The target is a cytochrome b5 domain-containing protein from Reichenbachiella sp., and its sequence may cover just one domain.

Target sequence: MKTAVYSRQQLALRNGQDREEIWVAYKGKIYDVTASRLWRKGQHYEHCAGQDLTEELKDAPHTEKVFNKFEVIGELDHSTS

Starting antibody Fv, with heavy and light chains each numbered sequentially: VH: QVQLVQSGAEVKKPGSSVKVSCKASGGTSSSNEISWVRQAPGQGLEWMGWIDSNYDMINYAQKFQGRVIITADESSNTAYMELNSLKSEDTAVYYCAKFFYTLITVGGDLKSELQAIWGQGTMVTVSS VL: DIVLTQTPLSLPVSLGDQASISCRSSQSLLDSNGDTYLHWYLQKPGQSPKLLIYKVSNRLSGVPDRFSGSGSGTDFTLKISRVEAEDLGVYFCSQDDKNPRLTFGAGTKLELK

This is the structural model for those sequences.
């Protein structure tokens, strides 16, 4: 199975504002949340799309279930900090 | 081509409860949410509440808080709305609905278009 | 909750007339990103509502261009340039500015004189 790998810069463009796609990374995977009204214009509560939200969501309730039915686009490149 | 198919009409007595089902079929869901909206005969649309089926995240309209219970069964792609302590004023058609965005191309540009999918409605009649 | 007030509640027309339906919000619907989540539905007798226009002025694919939406802030209008028989029914405005919560106007019945 071949999985696309995206840089943080590529992810950052998919924030619903620079581009219409709305993507979020969590625990190394990138999810397409574009269809969600809860993520419209790349914002869900205080969180912005186009970012790795692993640390921001670690203490939030139901965080892993949030992405359960969204399509996995690929993996986030771990080469940058 | 998602379709929402609701359970059949019901006749209820005051003080009882009704539970309406809403099954998603005909494709993969592009969103995780179901809303419930009712319409009394000859009247407007009234939002009752909502569930995101993945998170057990639930929001109820204030008018129905304490009387409505919205649930989902992920294994059957079915959402439920239960209304308790029925009164004659609860006689209405009850709809489930999904609202979500799709990406479309307009003049070479990518744009989000809102989609609204409604069930066929379930008539609930409350009479003594 | 945000209250939407539609006027008129009944709009008798002849075919070919222009029709204009107003929706007023109890508070501004302009969000921080400059978007306005105000939508218009048509419900024909015995049918579920169908979305016509989203975010004030955007027609869904397949909706005739005789339908147009406009407005900003608290005041919104749906216009039908030349009413056809298939346009008869009840029109609702709706908002989801504080999603997931929705509210609806009371509806405007477009009917023949």
């Amino acid at each position: 199975m071949k999985t696309a790998v995206y840089s943080r810069q590529q992810l950052a463009l998919r924030n619903g504002q620079d581009r219409e796609e709305i993507w979020v990374a969590y625990k190394g995977k990138i999810y397409d949340v574009t269809a969600s009204r809860l993520w419209r214009k790349g914002q869900h509560y205080e969180h912005c799309a186009g970012q790795d939200l692993t640390e921001e969501l670690k203490d939030a309730p139901h965080t892993e279930k949030v992405f359960n039915k969204f399509e996995v686009i690929g993996e986030l490149d771990h080469s940058t900090s | 081509q998602v379709q929402l198919v609701q359970s059949g009409a019901e006749v209820k007595k005051p003080g009882s409860s009704v539970k309406v089902s809403c099954k998603a079929s005909g494709g993969t869901s592009s969103s995780n949410e179901i809303s419930w909206v009712r319409q009394a005969p000859g009247q407007g649309l009234e939002w009752m509440g909502w569930i995101d089926s993945n998170y057990d995240m639930i929001n109820y309209a204030q008018k129905f808080q304490g009387r409505v219970i919205i649930t989902a069964d992920e294994s059957s792609n079915t959402a439920y709305m239960e209304l308790n302590s029925l009164k004659s004023e609860d006689t209405a058609v009850y709809y489930c609905a999904k609202f979500f965005y799709t990406l479309i191309t307009v003049g070479g540009d990518l744009k989000s278009e809102l989609q609204a999918i409604w069930g066929q409605g379930t008539m609930v009649t409350v009479s003594s | 909750d945000i209250v939407l007030t539609q006027t008129p509640l009944s709009l008798p027309v002849s075919l070919g007339d222009q029709a204009s339906i107003s929706c007023r919000s109890s508070q501004s619907l302009l969000d921080s990103n400059g978007d306005t989540y105000l939508h218009w539905y048509l419900q024909k007798p015995g049918q579920s509502p169908k979305l016509l226009i989203y975010k004030v002025s955007n027609r869904l694919s397949g909706v005739p261009d005789r339908f147009s939406g406009s407005g900003s802030g608290t005041d919104f209008t749906l216009k039908i340039s030349r009413v056809e028989a298939e346009d008869l029914g009840v029109y609702f405005c709706s908002q989801d500015d504080k999603n997931p919560r929705l509210t609806f106007g009371a509806g405007t019945k477009l009917e023949l004189k």

Every structure and outcome here is a computer prediction, untested by experiment.

Our first candidate carries heavy D52E and light D97A, and predicted binding is stronger. The starting antibody has no reliable placement on the target, but this one settles, with heavy E52 against target L38 and light A97 grazing target R40. Either mutation could be responsible. Both stay in the template, the best design so far, on which we build each new candidate.

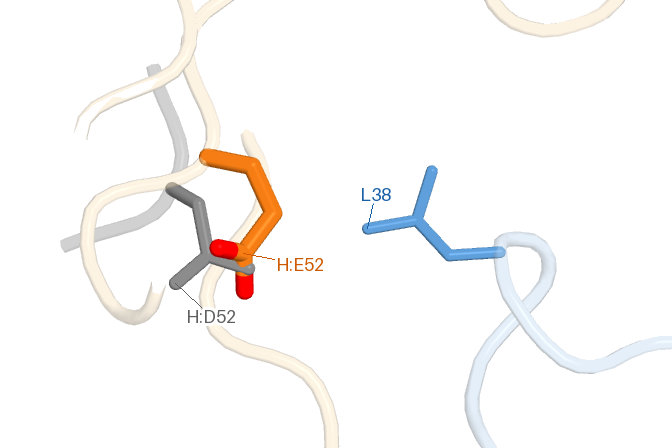
Heavy D52E beside target L38, with the old side chain gray, the new one orange and target residues blue. Throughout, dashed lines are the polar contacts of just the one model drawn; the discussion ignores those that don't recur across predictions.

Next come heavy L103I, heavy L114M and light A97G, a combination predicted to be harmful. In the template, heavy L103 rests on target E20, E21 and T34, light A97 skims R40, and heavy L114 has no lasting contact. The candidate's placement is uncertain, so we cannot trace the loss, and the template stands.

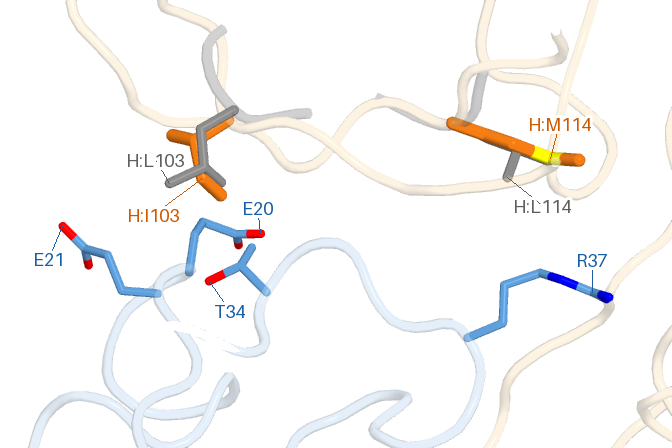
Heavy L103I and L114M with target E20, E21, T34 and R37.

With heavy F100R and Y101F, predicted binding is much weaker. Both original rings lie against target A35, and Y101 also packs against R37 and shares a backbone hydrogen bond with A35. The model can no longer place the antibody reliably. A new positive charge near target R37 may be unwelcome, though the missing tyrosine hydroxyl could matter too. We keep neither mutation.

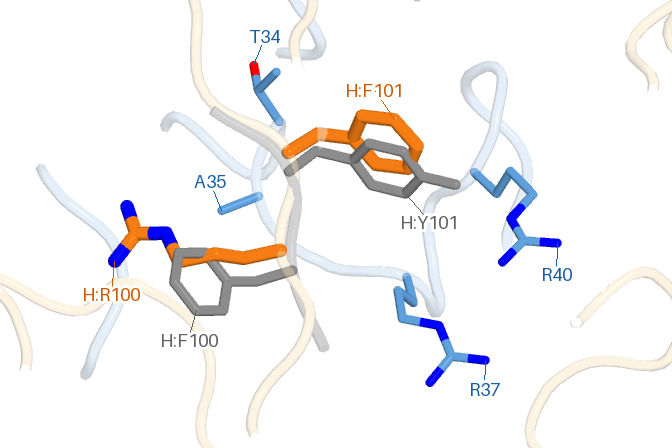
Heavy F100R and Y101F with target T34, A35, R37 and R40.

Now take heavy F99G, light L60K and light A97D. The set is predicted to be very harmful, and we drop it. Glycine removes the ring that heavy F99 lays against target R37, while light 97, beside R40, returns to its starting aspartate. Light L60 has no regular contact to lose. With no dependable complex to inspect, the missing ring is only a suspect.

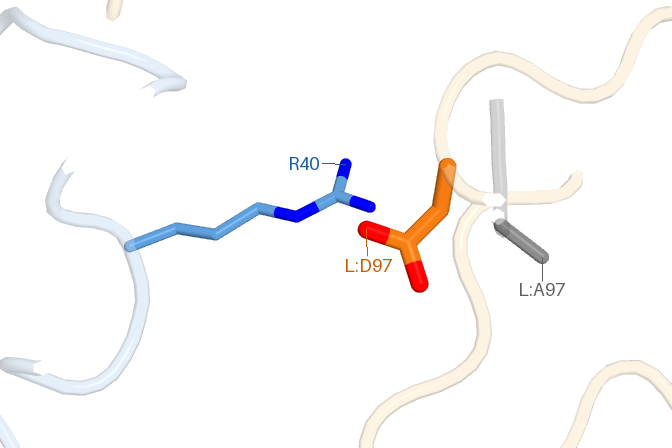
Light A97D near target R40, overlaid on the template's pose.

Heavy W50L together with heavy D56W makes predicted binding stronger. Position 56 gives up a salt bridge to target K65, and its tryptophan instead hydrogen-bonds to H44 and packs against H44, L57 and V66. A large ring plausibly suits this partly hydrophobic patch. At 50, the smaller leucine leaves target L38 and just brushes R37. Heavy Y55 loses its contacts, while heavy N32 reaches target F70 and heavy E33 reaches R37 and L38. The pair joins the template.

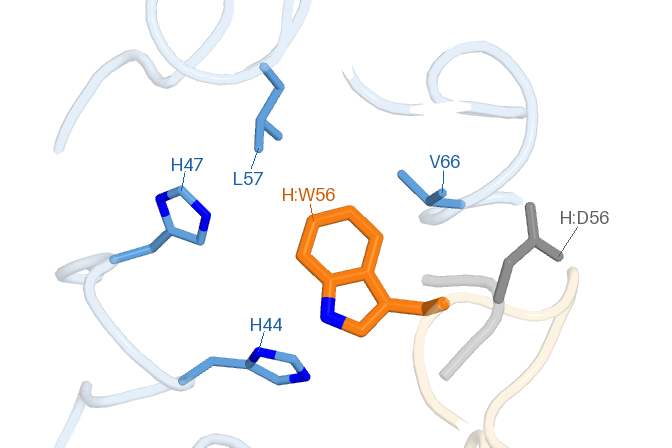
Heavy D56W with target H44, H47, L57 and V66, the old binder overlaid on the new pose.

For heavy S30R with heavy L103I, predicted binding is weaker. Isoleucine keeps the leucine's contact with target T34 and adds E20 and E21. Arginine, like the serine, only skims the surface, now including K69, F70 and E71. Heavy W56 gains target W39 but loses its hydrogen bond to H44, which may be the cost. The template is unchanged.

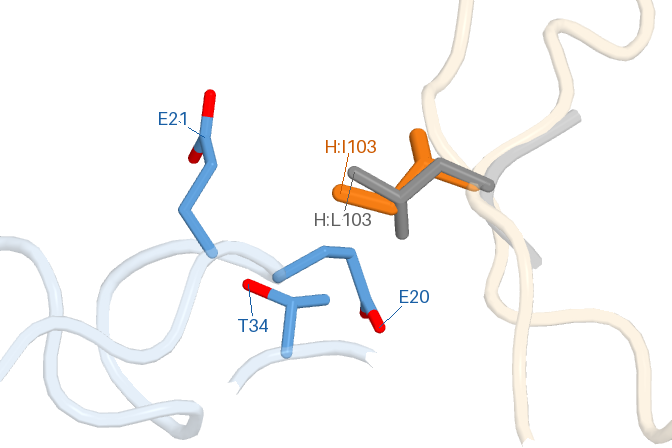
Heavy L103I with target E20, E21 and T34.

The next candidate combines heavy M57V, light N99D and light P100W, and predicted binding falls sharply. In the template, heavy M57 leans on target Y45, light N99 hydrogen-bonds to the side chain and backbone of R37, and the backbone of light P100 bonds to R37 too. Aspartate lacks asparagine's donor group, and tryptophan adds much bulk, but the new pose is too uncertain to test either explanation. All three are discarded.

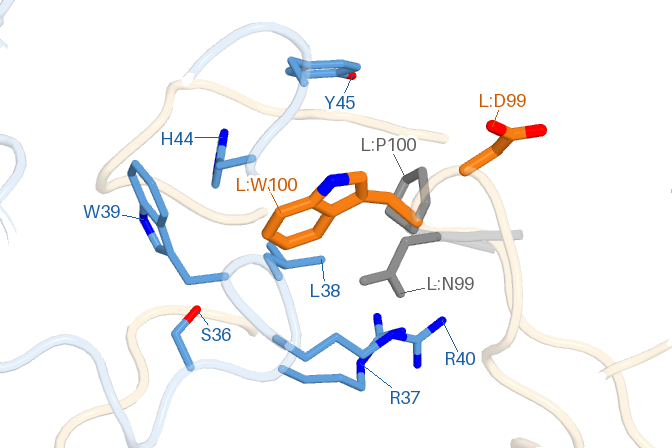
Light N99D and P100W around target R37, L38, W39 and R40, overlaid on the template's pose.

Heavy S112L with light N33G is predicted to be helpful. In the heavy CDR3 loop, position 112 trades a hydrogen bond with target E20 for packing against it, while heavy L110 lets go of that residue. Light 33 goes from resting on K41 to hardly meeting it. Elsewhere, heavy N54 gains target V66 and heavy Y101 gains R40, so the benefit may come from a small shift in fit. We carry both forward.

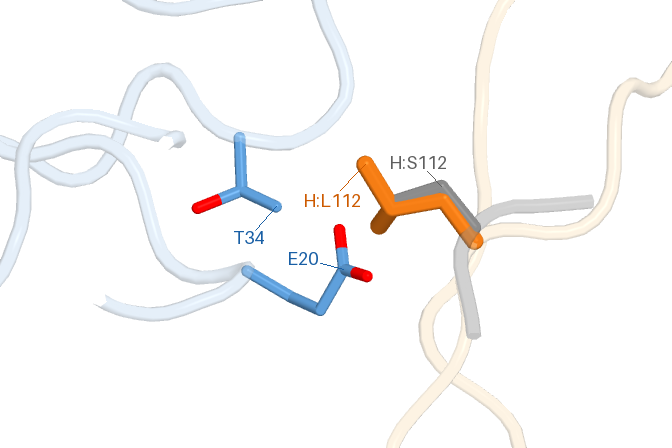
Heavy S112L with target E20 and T34.

What about heavy N32L, heavy L50F and light D35E? Predicted binding is far weaker. These mutations touch separate parts of the template's interface: heavy N32 on target F70, heavy L50, now back on L38, and the salt bridge from light D35 to K41. Even a conservative swap can spoil a close fit, but the antibody has no clear position here, so the cause stays open. None is kept.

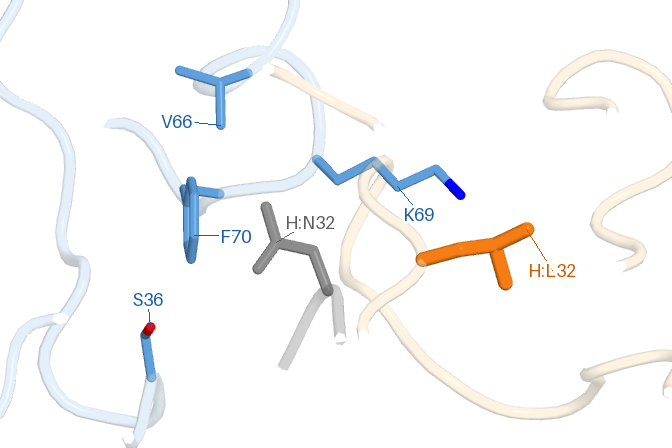
Heavy N32L with target S36, V66, K69 and F70, overlaid on the template's pose.

With heavy S53D, heavy L103K and light P100F, predicted binding is stronger. Heavy 53 goes from grazing target K69 to forming a salt bridge with it, as heavy E74 loses its own bridge there. Heavy K103 keeps the leucine's packing on T34 and pairs its charge with target D32. Light F100 preserves the backbone hydrogen bond to R37 and adds a ring against R37, L38 and R40. Each looks chemically well matched, though we cannot divide the credit. All three enter the template.

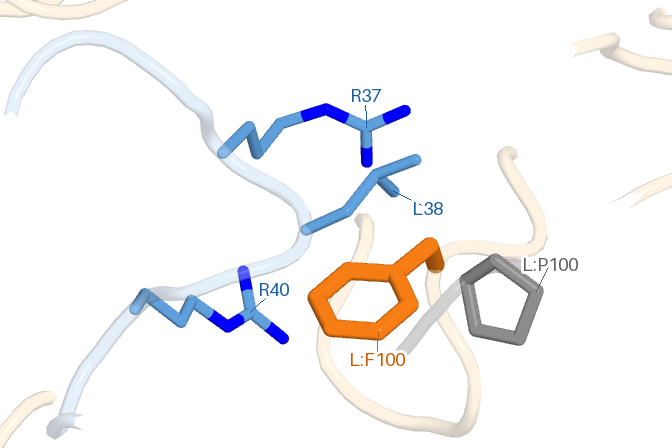
Light P100F with target R37, L38 and R40.

Then we have heavy S30G, E52D and W56R, which together are predicted to be harmful. Look at position 56. The tryptophan nestles among target W39, H44, Y45, H47, L57, H62, V66 and F67, whereas arginine merely brushes P61. Heavy Y55 takes over part of that patch, apparently not enough. The shorter D52 keeps L38 and the hydrogen bond to H44 but stops packing on H44, and position 30 remains marginal. The bridge from heavy D53 to K69 also goes. We stay with the template.

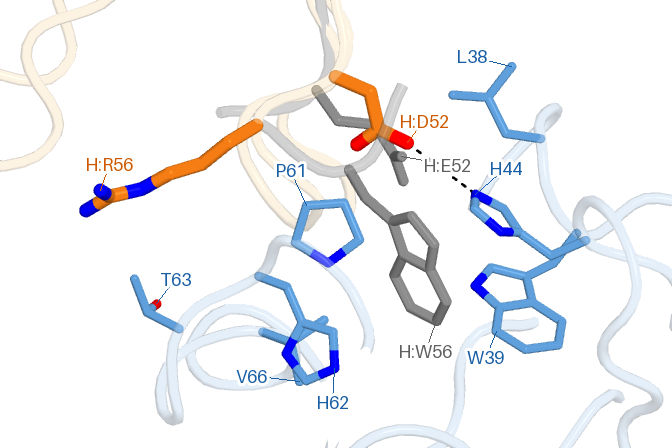
Heavy W56R and E52D with target L38, W39, H44, P61, H62 and V66.

Pairing heavy E52D with heavy Y101R also weakens predicted binding. Arginine keeps the tyrosine's contacts with target A35 and adds hydrogen bonds to the backbone of T34, S36 and W39, but it stops packing against R37. Once more, D52 loses packing on H44, and the bridge from heavy D53 to K69 disappears. That repetition suggests glutamate's extra length matters, although E52D never appears alone. Neither is adopted.

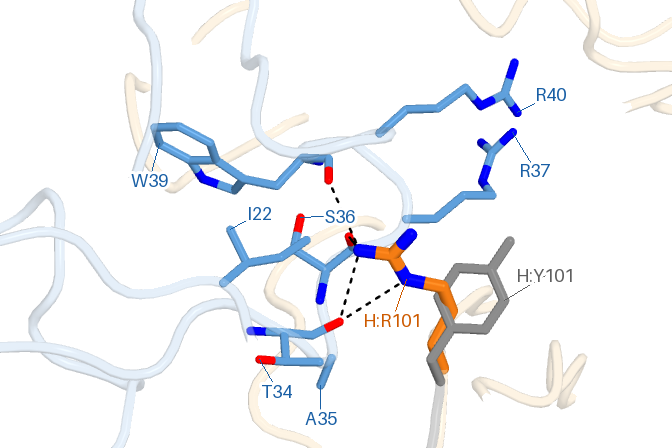
Heavy Y101R with target T34, A35, S36, R37, W39 and R40.

Light D96F and F100V are predicted to be very harmful as a pair. D96 forms salt bridges with both target R37 and R40, and phenylalanine offers only packing on R37 in return. Valine at 100 still reaches L38 but loses the ring's packing against both arginines. The backbone hydrogen bonds at both positions survive, which points to the side chains as the likely loss. Heavy K98 also ends up near the like-charged target K69. The template holds.

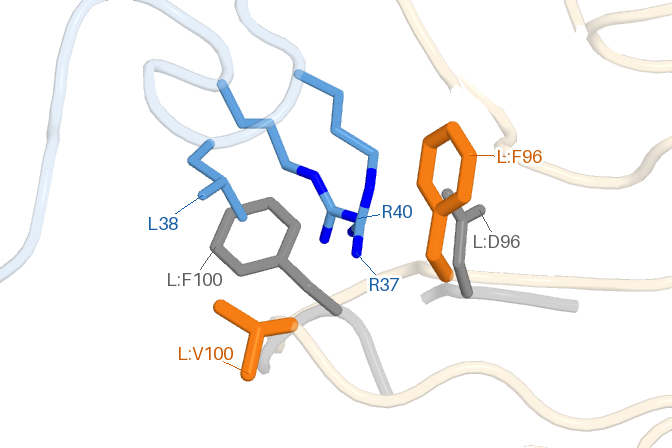
Light D96F and F100V with target R37, L38 and R40.

For heavy D53P with light D31E, predicted binding is much weaker. Light 31 moves from a glancing contact with target K41 to a salt bridge with R40. But proline at heavy 53 gives up the bridge to K69 and makes no lasting contact, and backbone hydrogen bonds are lost between heavy N54 and target V66, and between light F100 and R37. Proline may distort its loop as well as removing a charge. We leave both out.

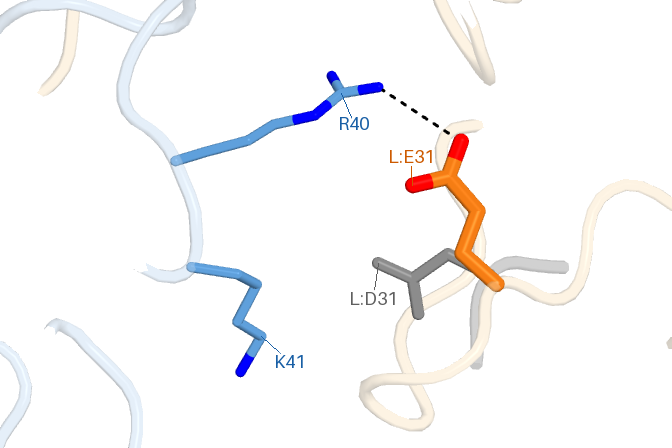
Light D31E with target R40 and K41.

Heavy L50V with heavy E52H brings a large drop in predicted binding. Valine is shorter than leucine and no longer reaches target L38. Histidine still touches L38, but loses both the packing and the hydrogen bond that glutamate makes with H44. Heavy E33 comes off L38 too, and heavy D53 loses its bridge to K69. Reach and hydrogen-bond geometry both seem to count here, and we keep L50 and E52.

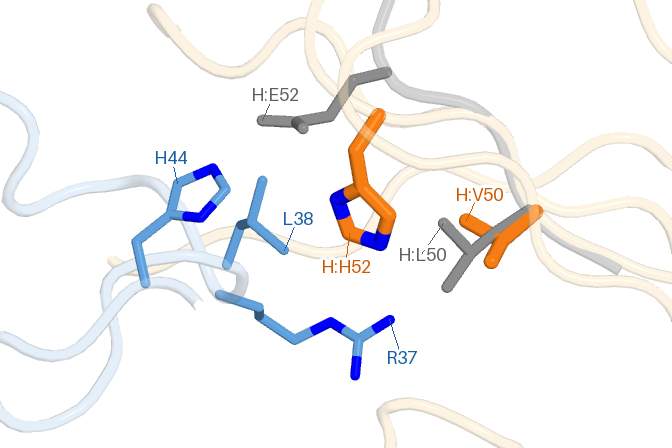
Heavy L50V and E52H with target R37, L38 and H44.

Now heavy S30Q and light G33Y, which are predicted to be harmless, with no clear gain. Glutamine, like serine, only skims the target around A35. Tyrosine adds a hydrogen bond to Q17 and packs against Q17 and K41, where glycine hardly reaches, but light D35 stops packing on K41. Gains and losses may cancel, and the template is retained.

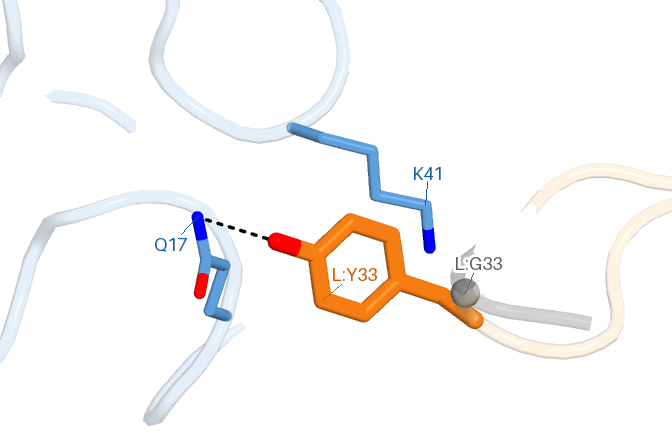
Light G33Y with target Q17 and K41.

With light D31K and light L102Y, predicted binding is far weaker, and the antibody's placement becomes unreliable. The original residues make only faint contacts, D31 with target K41 and L102 with R37. A lysine near K41 could be repelled, and tyrosine could crowd R37, but both ideas are conjecture. Neither mutation stays.

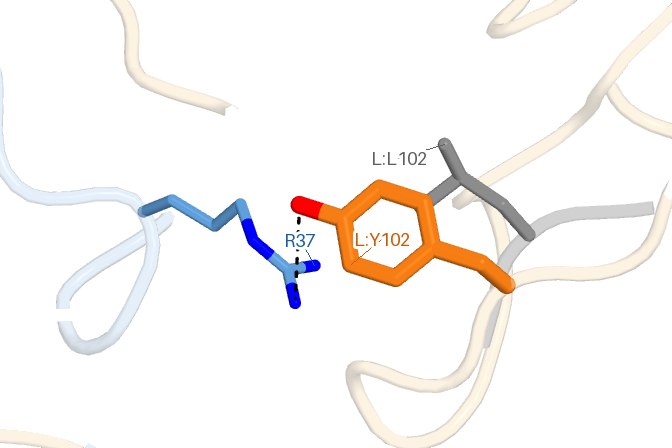
Light L102Y beside target R37.

Heavy S29N, heavy N32K and light L102I leave predicted binding about the same. Heavy K32 keeps the asparagine's packing on target K69 and F70, adding hydrogen bonds to N68 and the backbone of K65. Light I102 sits closer against R37, while heavy 29 still just grazes K69. In exchange, heavy N54 loses its hydrogen bond to V66, heavy W56 leaves F67, and heavy F99 leaves R37. It looks like an even trade, so the template stays.

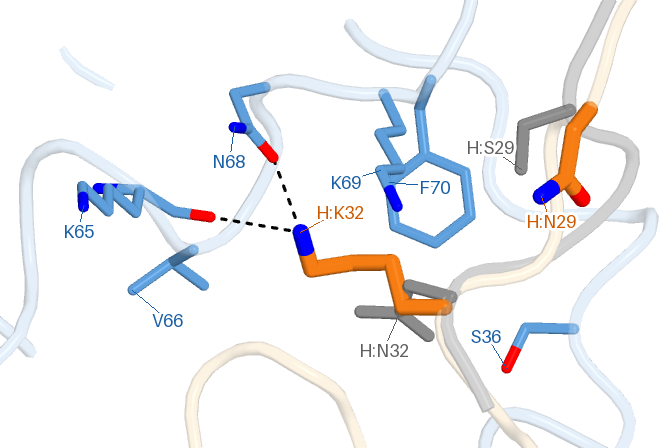
Heavy S29N and N32K with target K65, N68, K69 and F70.

The best design overall, then, carries heavy W50L, D52E, S53D, D56W, L103K and S112L, with light N33G, D97A and P100F. Its predicted binding is far stronger than at the start, and the model is confident of its interface.

Final sequence: VH: QVQLVQSGAEVKKPGSSVKVSCKASGGTSSSNEISWVRQAPGQGLEWMGLIEDNYWMINYAQKFQGRVIITADESSNTAYMELNSLKSEDTAVYYCAKFFYTKITVGGDLKLELQAIWGQGTMVTVSS VL: DIVLTQTPLSLPVSLGDQASISCRSSQSLLDSGGDTYLHWYLQKPGQSPKLLIYKVSNRLSGVPDRFSGSGSGTDFTLKISRVEAEDLGVYFCSQDAKNFRLTFGAGTKLELK

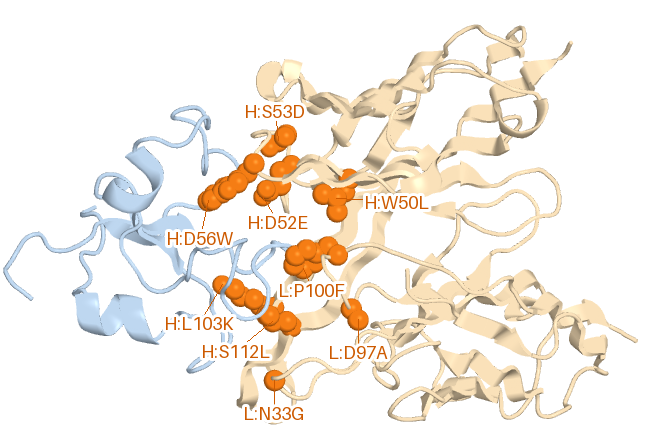
The final complex, with the target pale blue, the binder pale orange and side chains that differ from the start as orange spheres.

So what does this target want? Remembering that the mutations always come in groups, the predictions favor a large aromatic at heavy 56, in the patch around target H44, Y45, L57 and V66, with heavy M57 alongside. They favor leucine at heavy 50 to reach L38, and glutamate at heavy 52 to span L38 and H44.

Around the target's basic residues, they favor acids: heavy E33 for R37, light D96 for R37 and R40, light D35 for K41, and heavy D53 for K69. Rings at heavy 99, heavy 101 and light 100 pack against R37, and backbone hydrogen bonds hold A35, R37 and R40. On the acidic side, heavy K103 pairs with target D32, while heavy L110 and L112 lie against E20.

The predictions discourage removing those acids or rings, shortening heavy 50 or 52, putting proline at heavy 53, and placing positive charges at heavy 56, heavy 100 or light 31. Extra contacts at heavy 30, heavy 32 or light 33 bring no predicted gain in the combinations tried, so judge each new contact by what the rest of the interface gives up.